# Editing a nanobody against a Paenibacillus methyltransferase domain

The target was a methyltransferase domain-containing protein from Paenibacillus, and the sequence used may represent just one domain of it. The binding site lay mostly on beta strands, with a loop and a helix contributing at the edge. The binder was a 125-residue nanobody (VHH), numbered here sequentially along the chain rather than by an antibody scheme.

Target sequence: MELNLAKQAHHFPEVQTFISEAYRVLKPGGRLQLIDNVVPEDAALGRFYNEVEKLRDPSHVRALPKSEWIQRLEHSGFRLEALICLAKPFEFASWCERAGLTQLERERVEAAFRQAPQASRDFFSIREEGGKLIGFTGEAAYLEAAKVRLDS

Starting nanobody: QVQLVESGGGLVQAGGSLRLACIASGRTFRDYNMAWFRQAPGKEREFVAAIEKDDGDTYYGESVKGRFTISRDNAKNTVYLQMNRLKPEDTAVYFCAANRDFGFGLVTGKVPYFWGQGTQVTVSS

This is the structural model for those sequences.
Amino acid sequence: MELNLAKQAHHFPEVQTFISEAYRVLKPGGRLQLIDNVVPEDAALGRFYNEVEKLRDPSHVRALPKSEWIQRLEHSGFRLEALICLAKPFEFASWCERAGLTQLERERVEAAFRQAPQASRDFFSIREEGGKLIGFTGEAAYLEAAKVRLDS
Amino acid sequence: QVQLVESGGGLVQAGGSLRLACIASGRTFRDYNMAWFRQAPGKEREFVAAIEKDDGDTYYGESVKGRFTISRDNAKNTVYLQMNRLKPEDTAVYFCAANRDFGFGLVTGKVPYFWGQGTQVTVSS
């Protein structure tokens, strides 16, 4: 049996509870598969990403670094079986449109990117043309974790 | 059910560009997530890029980040891979793939896919 979670975990206020429930309901040999946006291990870079996502989407709680995903999965008893890192570009106009931003809200997000520290500008490949934000590139991860059979 | 045909491969010098196309049969193309994989001789098949069916989110392997762009045209049942700043290590057979699963099959290649026959890309130094 497989449980699949896609692009939802950064909205969970209690991600550990979700993971523990996934472990409880899976039969031995079952798998949890997930894909979601992740943040870099550097705390300042991660904070920047989570802050701009919260400005854009009030339902955003927190995207996790890969190390925290691993720790939480294994804390609940999973064995991590795969981690695949992915580049995820965001085109700024469509990214804002999908969130339904007003012009004022969009301007606040743009200001946050303009004020980004150089490290964040470099890491997220922030692109501007004529003073306008065009896009940036974050990270996603695919993770696969197993509930190990006790008697194989 | 769905058939995929790749085109646009060939020989190119390092630093050059190529545009691959993959044409899908059938009216359900918009219901598929589309991906490109590649396989170099003696290596495992590697994820290159994917584009989701619903919101058009894109994902790229780290080795092609910033150089390759995936796009789709649902009216033409076609997915494209624009490959810029090509390197010799990009030499591979490139496969188009289609999958209905939400996100997971796109990056692993482990779920049932519909696969194209592949198109050779050779980058000379």

All structures and outcomes below were computed, with predicted interfaces scored and nothing confirmed by experiment. In each round, a script edited the best design so far, and the variant was compared with that design.

## CDR2 and its partners in CDR3

Round 1 tried Y59F+V107A, and the modelled interaction got much weaker. The binder's Tyr59, in CDR2, had rested against the target's Ile35, Leu86, Lys88 and Ala140, while Val107 in CDR3 had touched the target's Leu86 and Tyr142. The variant could not be placed reliably, so its contacts were unknown. Removing a hydroxyl and shortening a neighbouring hydrophobic side chain may have loosened the fit around Leu86, but the effects could not be separated.

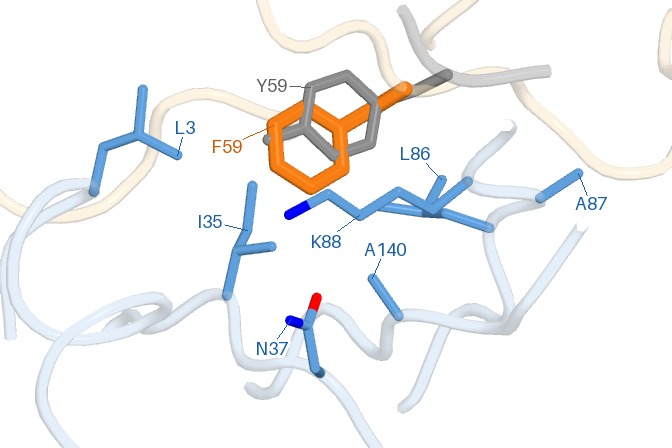
Y59F near the target's Ile35, Leu86, Lys88 and Ala140, with the old side chain gray, the new one orange and target residues blue. Dashes in these pictures mark polar contacts in a single prediction; the text counts only contacts that most of the models share.

With D57M+G103I in round 2, predicted affinity fell. The binder's Asp57 in CDR2 had formed salt bridges with the target's Lys7, Lys88 and Arg98. Methionine lay against Lys88 and Phe90 but had no charge to offer that basic cluster. In CDR3, Ile103 reached the target's Ile35, where glycine had made no lasting contact. The lost charge pairing was the likelier cause of the decline.

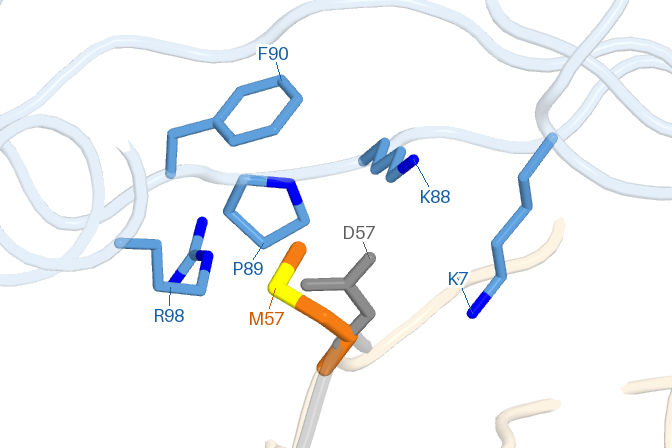
D57M among the target's Lys7, Lys88, Phe90 and Arg98.

Round 3, D55E+Y59Q, was far inferior by the score. The binder's Asp55 in CDR2 had paired with the target's Lys7, and glutamate preserved that charge on a longer side chain. Glutamine at 59 was the bigger chemical change, putting a flexible amide where a ring had covered a largely nonpolar patch. No trustworthy pose emerged to show what either did.

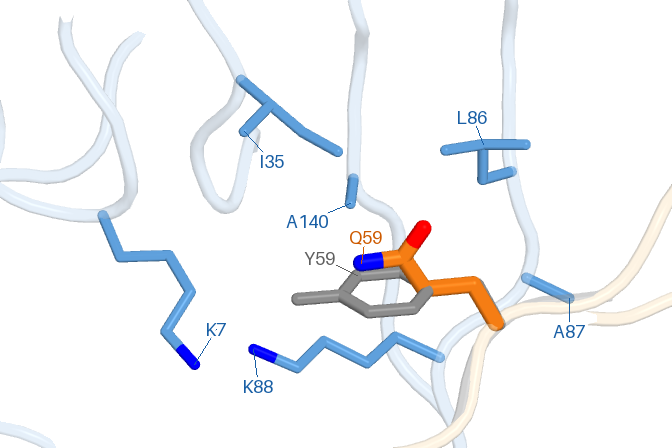
Y59Q laid onto the earlier design's pose, beside the target's Ile35, Leu86, Lys88 and Ala140.

Y59Q+F102H followed in round 4 and was expected to reduce affinity sharply. The binder's Phe102 in CDR3 had touched the target's Ala6, and histidine made that position more polar. Again the pose was uncertain. Since Y59Q was common to this round and the previous one, loss of the ring was the simplest explanation, though it was never tested alone.

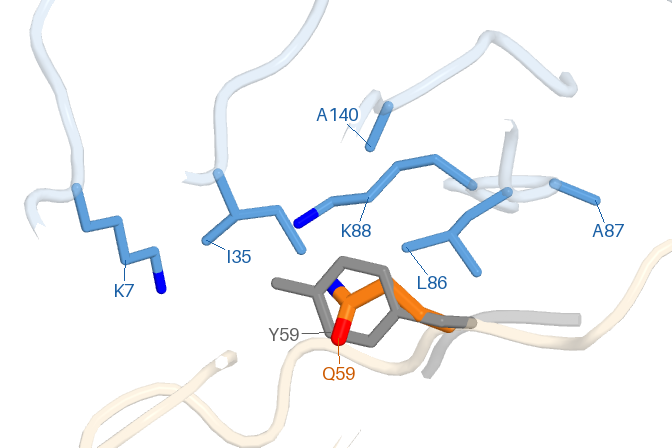
Y59Q with the target's Lys7, Ile35, Leu86 and Lys88.

## CDR3 and the strand surface

In round 5, G103I+V111Y made the modelled interaction stronger. Neither CDR3 position had been in steady contact with the target. Ile103 now met the target's Ile35, while Tyr111 hydrogen-bonded to Glu2 and Gln33 and lay against the latter. The binder's Phe104 lost its contact with the target's Ala6. Tyrosine plausibly suited this spot because it could reach polar side chains that valine could not, although Ile103 may have shared the credit. Both edits were carried forward.

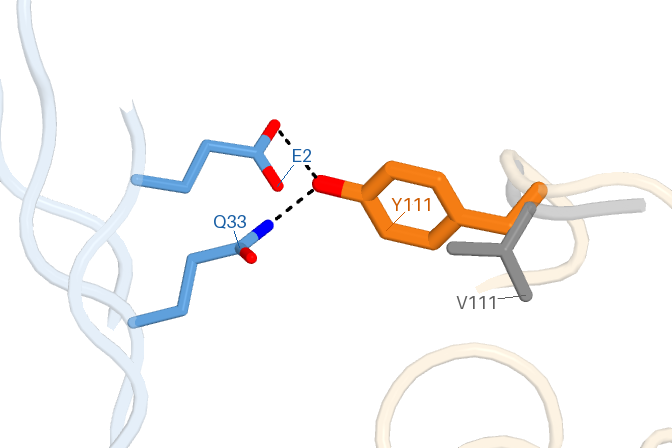
V111Y beside the target's Glu2 and Gln33.

Predicted affinity dropped steeply in round 6, with Y59H+V107A. The binder's Tyr59 and Val107 had both leaned on the target's Leu86, and the variant had no dependable pose. Histidine retained a ring, but a smaller and more polar one, and alanine offered less surface than valine. As in round 1, both residues around Leu86 had changed together.

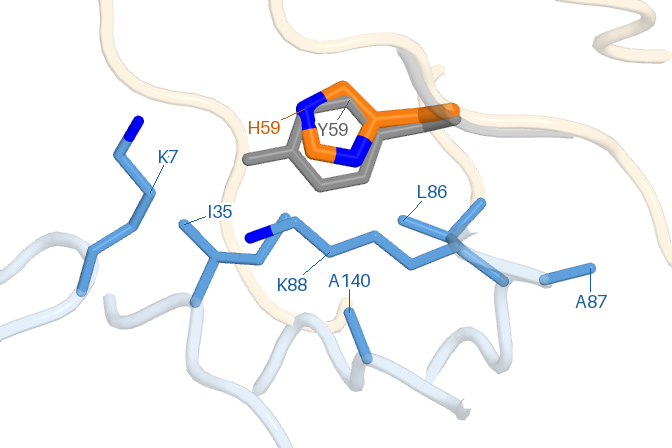
Y59H laid onto the earlier design's pose, near the target's Ile35, Leu86, Lys88 and Ala140.

Round 7 combined F102E+V107L+Y111R and left predicted affinity about level. The binder's Glu102 gave up the contact with the target's Ala6 and only grazed Asn4, while Leu107 stayed on Leu86. Arg111 replaced tyrosine's hydrogen bonds and packing with a salt bridge to the target's Glu2, and the binder's Lys110 lost a salt bridge to Glu144. These positions seemed fairly tolerant, unless gains and losses had cancelled. The edits were not kept.

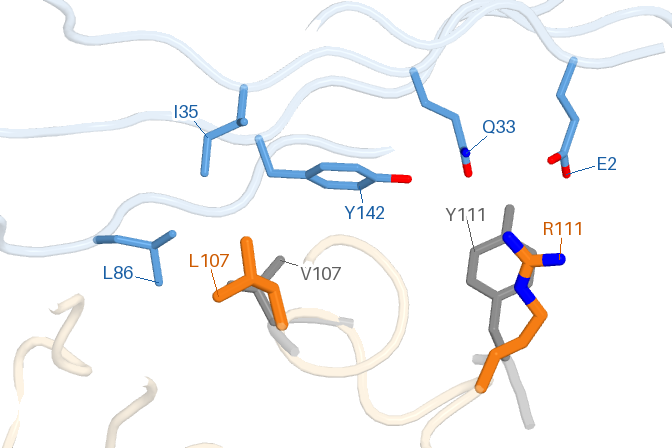
V107L+Y111R with the target's Glu2, Gln33, Leu86 and Tyr142.

The modelled interaction became far weaker with Y59R+Y111F in round 8. Arginine would have brought a positive charge close to the target's Lys88, and phenylalanine lacked the hydroxyl with which the binder's Tyr111 could bond to Glu2 and Gln33. Either might have hurt, but without a reliable pose these remained chemical inferences.

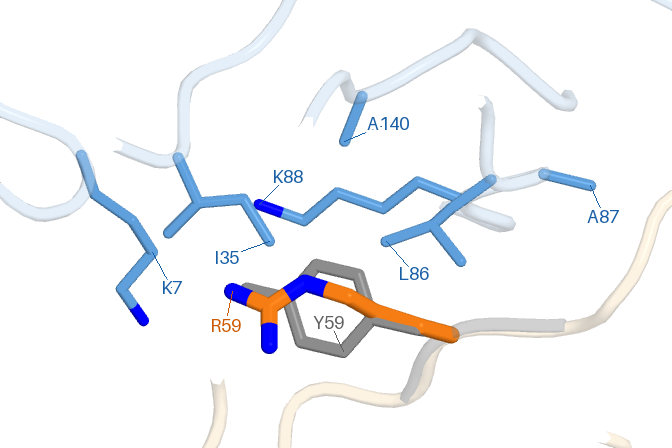
Y59R laid onto the earlier design's pose, near the target's Lys7, Ile35, Leu86 and Lys88.

Round 9 introduced F102V+I103F+T108W, which proved greatly inferior by the score. The binder's Val102 left the target's Ala6 and merely brushed Asn4, and Phe103 remained on Ile35. Thr108 in CDR3 had sat against the target's Tyr142, but tryptophan found no stable contact. The effects spread: the binder's Phe104 lost Gln33 and Tyr142, Val107 lost Leu86, and Lys110 came near the target's similarly charged Arg31. The added bulk may have pushed CDR3 out of position.

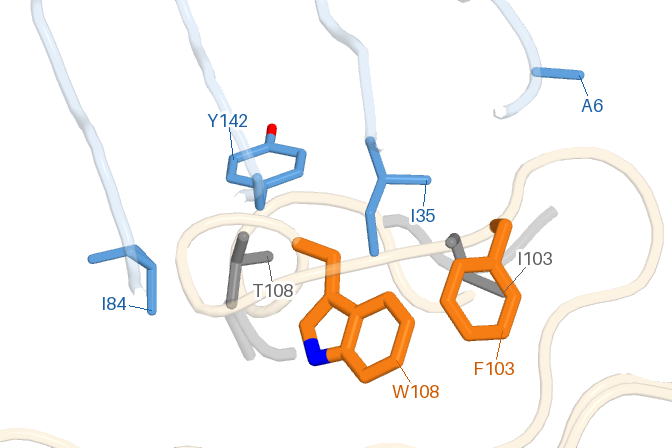
I103F+T108W with the target's Ile35, Ile84 and Tyr142.

T58L+F104I, in round 10, made no appreciable difference to the modelled interaction. In CDR2, Leu58 settled against the target's Pro89, which threonine had only skimmed. In CDR3, Ile104 kept phenylalanine's contacts with the target's Gln33, Leu34 and Tyr142, exchanging Asn4 for Ile35. An aromatic ring therefore seemed dispensable at 104, but neither edit was retained.

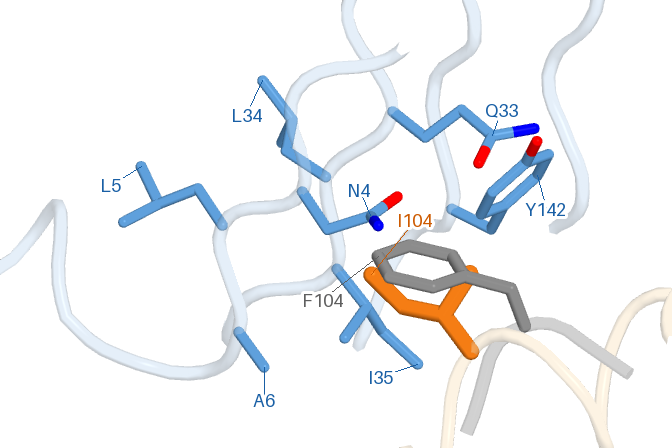
F104I among the target's Asn4, Gln33, Leu34, Ile35 and Tyr142.

Round 11 tested F104Q+G105N, and predicted affinity rose. Where the binder's Phe104 had only packed, glutamine hydrogen-bonded to the target's backbone at Leu5 and Gln33 while lying against Ile35 and Tyr142. Asn105 lightly touched the target's Asn4 and Gln33, where glycine had had no steady contact, and the binder's Lys110 gained a hydrogen bond to Gln33. Amides probably suited this area because they could satisfy its polar groups, including exposed backbone. The pair joined the best design so far.

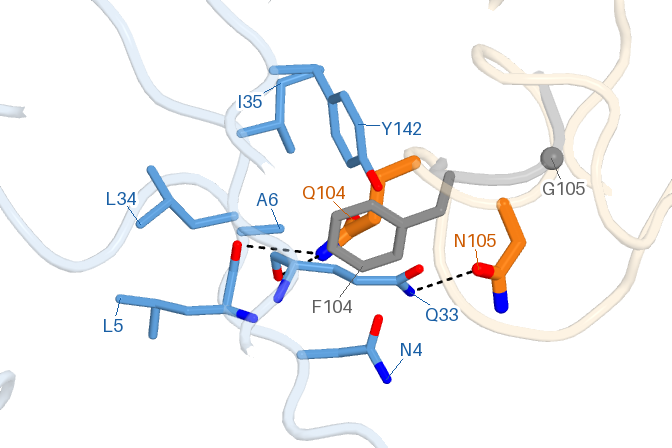
F104Q+G105N beside the target's Asn4, Leu5, Gln33, Ile35 and Tyr142.

## Around Tyr142 and across both loops

K53R+T108L in round 12 was expected to reduce affinity. The binder's position 53, in CDR2, made no consistent contact as either lysine or arginine, and Leu108 touched the target's Tyr142 just as threonine had. The contacts did not explain the loss, although threonine's small size or hydroxyl might have supported the loop's shape.

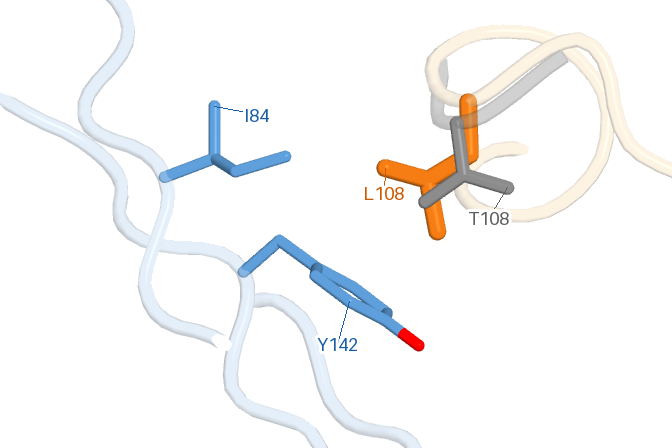
T108L near the target's Ile84 and Tyr142.

Round 13, F102E+T108L+P112V, weakened the modelled interaction greatly. The binder's position 102 still touched the target's Asn4, position 108 still touched Tyr142, and position 112 still had no steady contact. However, the binder's Gln104 lost its hydrogen bond to the backbone of the target's Gln33, and Lys110 lost its bond to the same residue. Removing a proline could have relaxed CDR3, but T108L had also been part of the previous decline, so no single edit could be blamed.

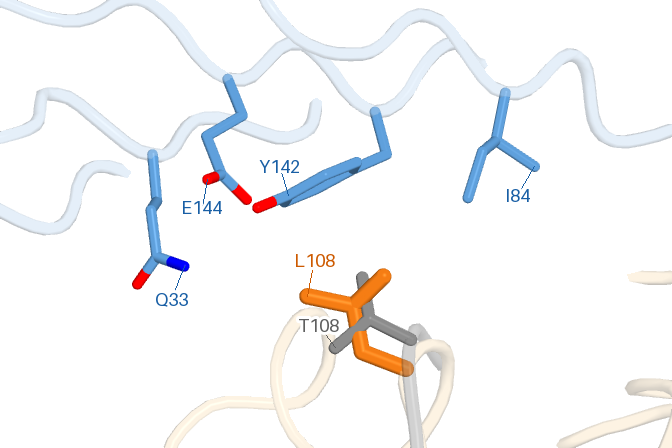
T108L with the target's Gln33, Ile84, Tyr142 and Glu144.

Y59F+Q104Y came out inferior by the score in round 14. The binder's Phe59 preserved tyrosine's packing on the target's Ile35, Leu86, Lys88 and Ala140, so the hydroxyl was not essential for a pose. Tyr104 hydrogen-bonded to the target's Asn4 and lay against Asn4, Gln33 and Tyr142, but lacked glutamine's backbone bonds. The binder's Val107 gained Ile84, while Lys110 lost its bond to Gln33. The altered polar contacts offered one explanation, though Y59F may also have carried a cost.

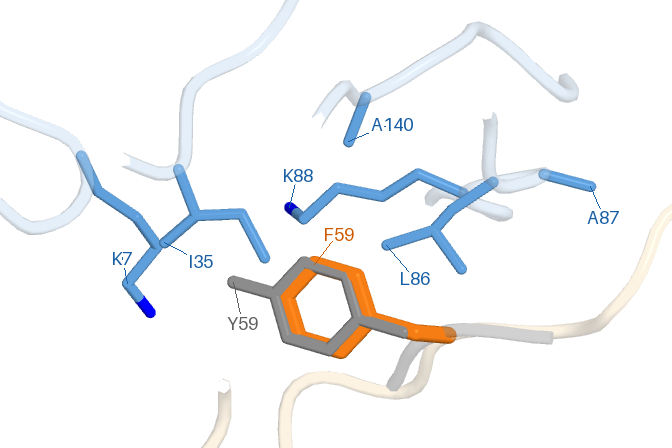
Y59F beside the target's Ile35, Leu86, Lys88 and Ala140.

Round 15 brought D55E+G109P+Y113E, which was expected to enhance affinity. The binder's Glu55 gave up the salt bridge to the target's Lys7 and only grazed Arg98, and CDR3 positions 109 and 113 had no steady contact before or after. Elsewhere, the binder's Gln104 gained packing and a hydrogen bond with the target's Asn4, and Val107 reached Ile84. Gln104 lost its bond to the Gln33 backbone, and Lys110 lost its links to Gln33 and Glu144. These contacts did not clearly explain the gain; proline may have stiffened the loop in a useful shape. All three edits were kept.

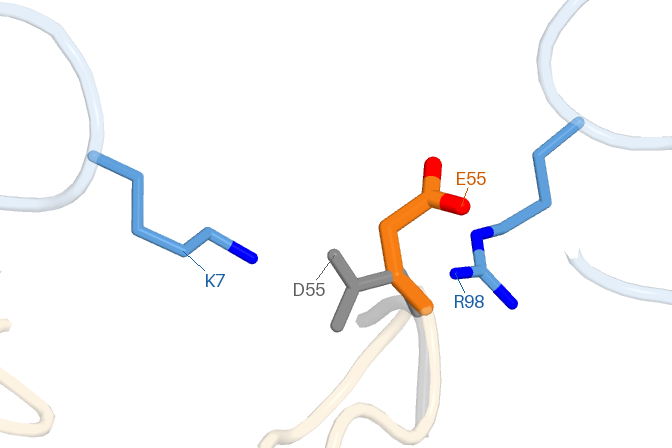
D55E near the target's Lys7 and Arg98.

## The interface as a whole

The best design overall came from round 15 and carried D55E+G103I+F104Q+G105N+G109P+V111Y+Y113E. It was far superior to the start by the score, and its interface was predicted with confidence.

Final nanobody: QVQLVESGGGLVQAGGSLRLACIASGRTFRDYNMAWFRQAPGKEREFVAAIEKDEGDTYYGESVKGRFTISRDNAKNTVYLQMNRLKPEDTAVYFCAANRDFIQNLVTPKYPEFWGQGTQVTVSS

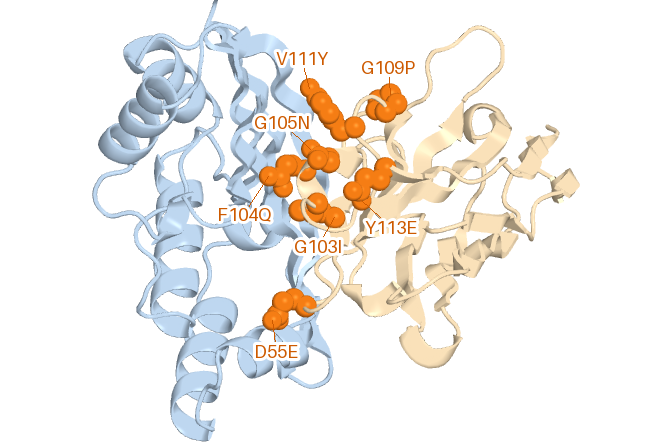
The final complex, with the target pale blue, the binder pale orange and side chains that differ from the start as orange spheres.

In CDR2, the predictions favored acidic residues facing the target's basic cluster: Glu52 paired with Lys7, and Asp57 with Lys7, Lys88 and Arg98. They also favored tyrosine at binder position 59, over the target's Ile35, Leu86, Lys88 and Ala140. Every variant that replaced it fared worse, although each carried another edit. The binder's framework added Phe47 on the target's Leu86, Lys65 on Ala87, and Tyr60, which touched Pro89 and formed a backbone hydrogen bond with Ala87.

In CDR3, the predictions favored hydrogen-bonding side chains toward the polar part of the strands. In the final model, the binder's Gln104 bonded to the target's Asn4, Asn105 to Gln33, and Tyr111 to Glu144. Nearby, the favored residues were compact, with the binder's Val107 against the target's Ile84, Leu86 and Tyr142, and Thr108 on Tyr142. Binder position 102 appeared more tolerant.

With the caveat that edits always came in combination, the predictions argued against removing the binder's charge at 57, replacing Tyr59, enlarging Thr108, or swapping Gln104 for a bulky aromatic ring.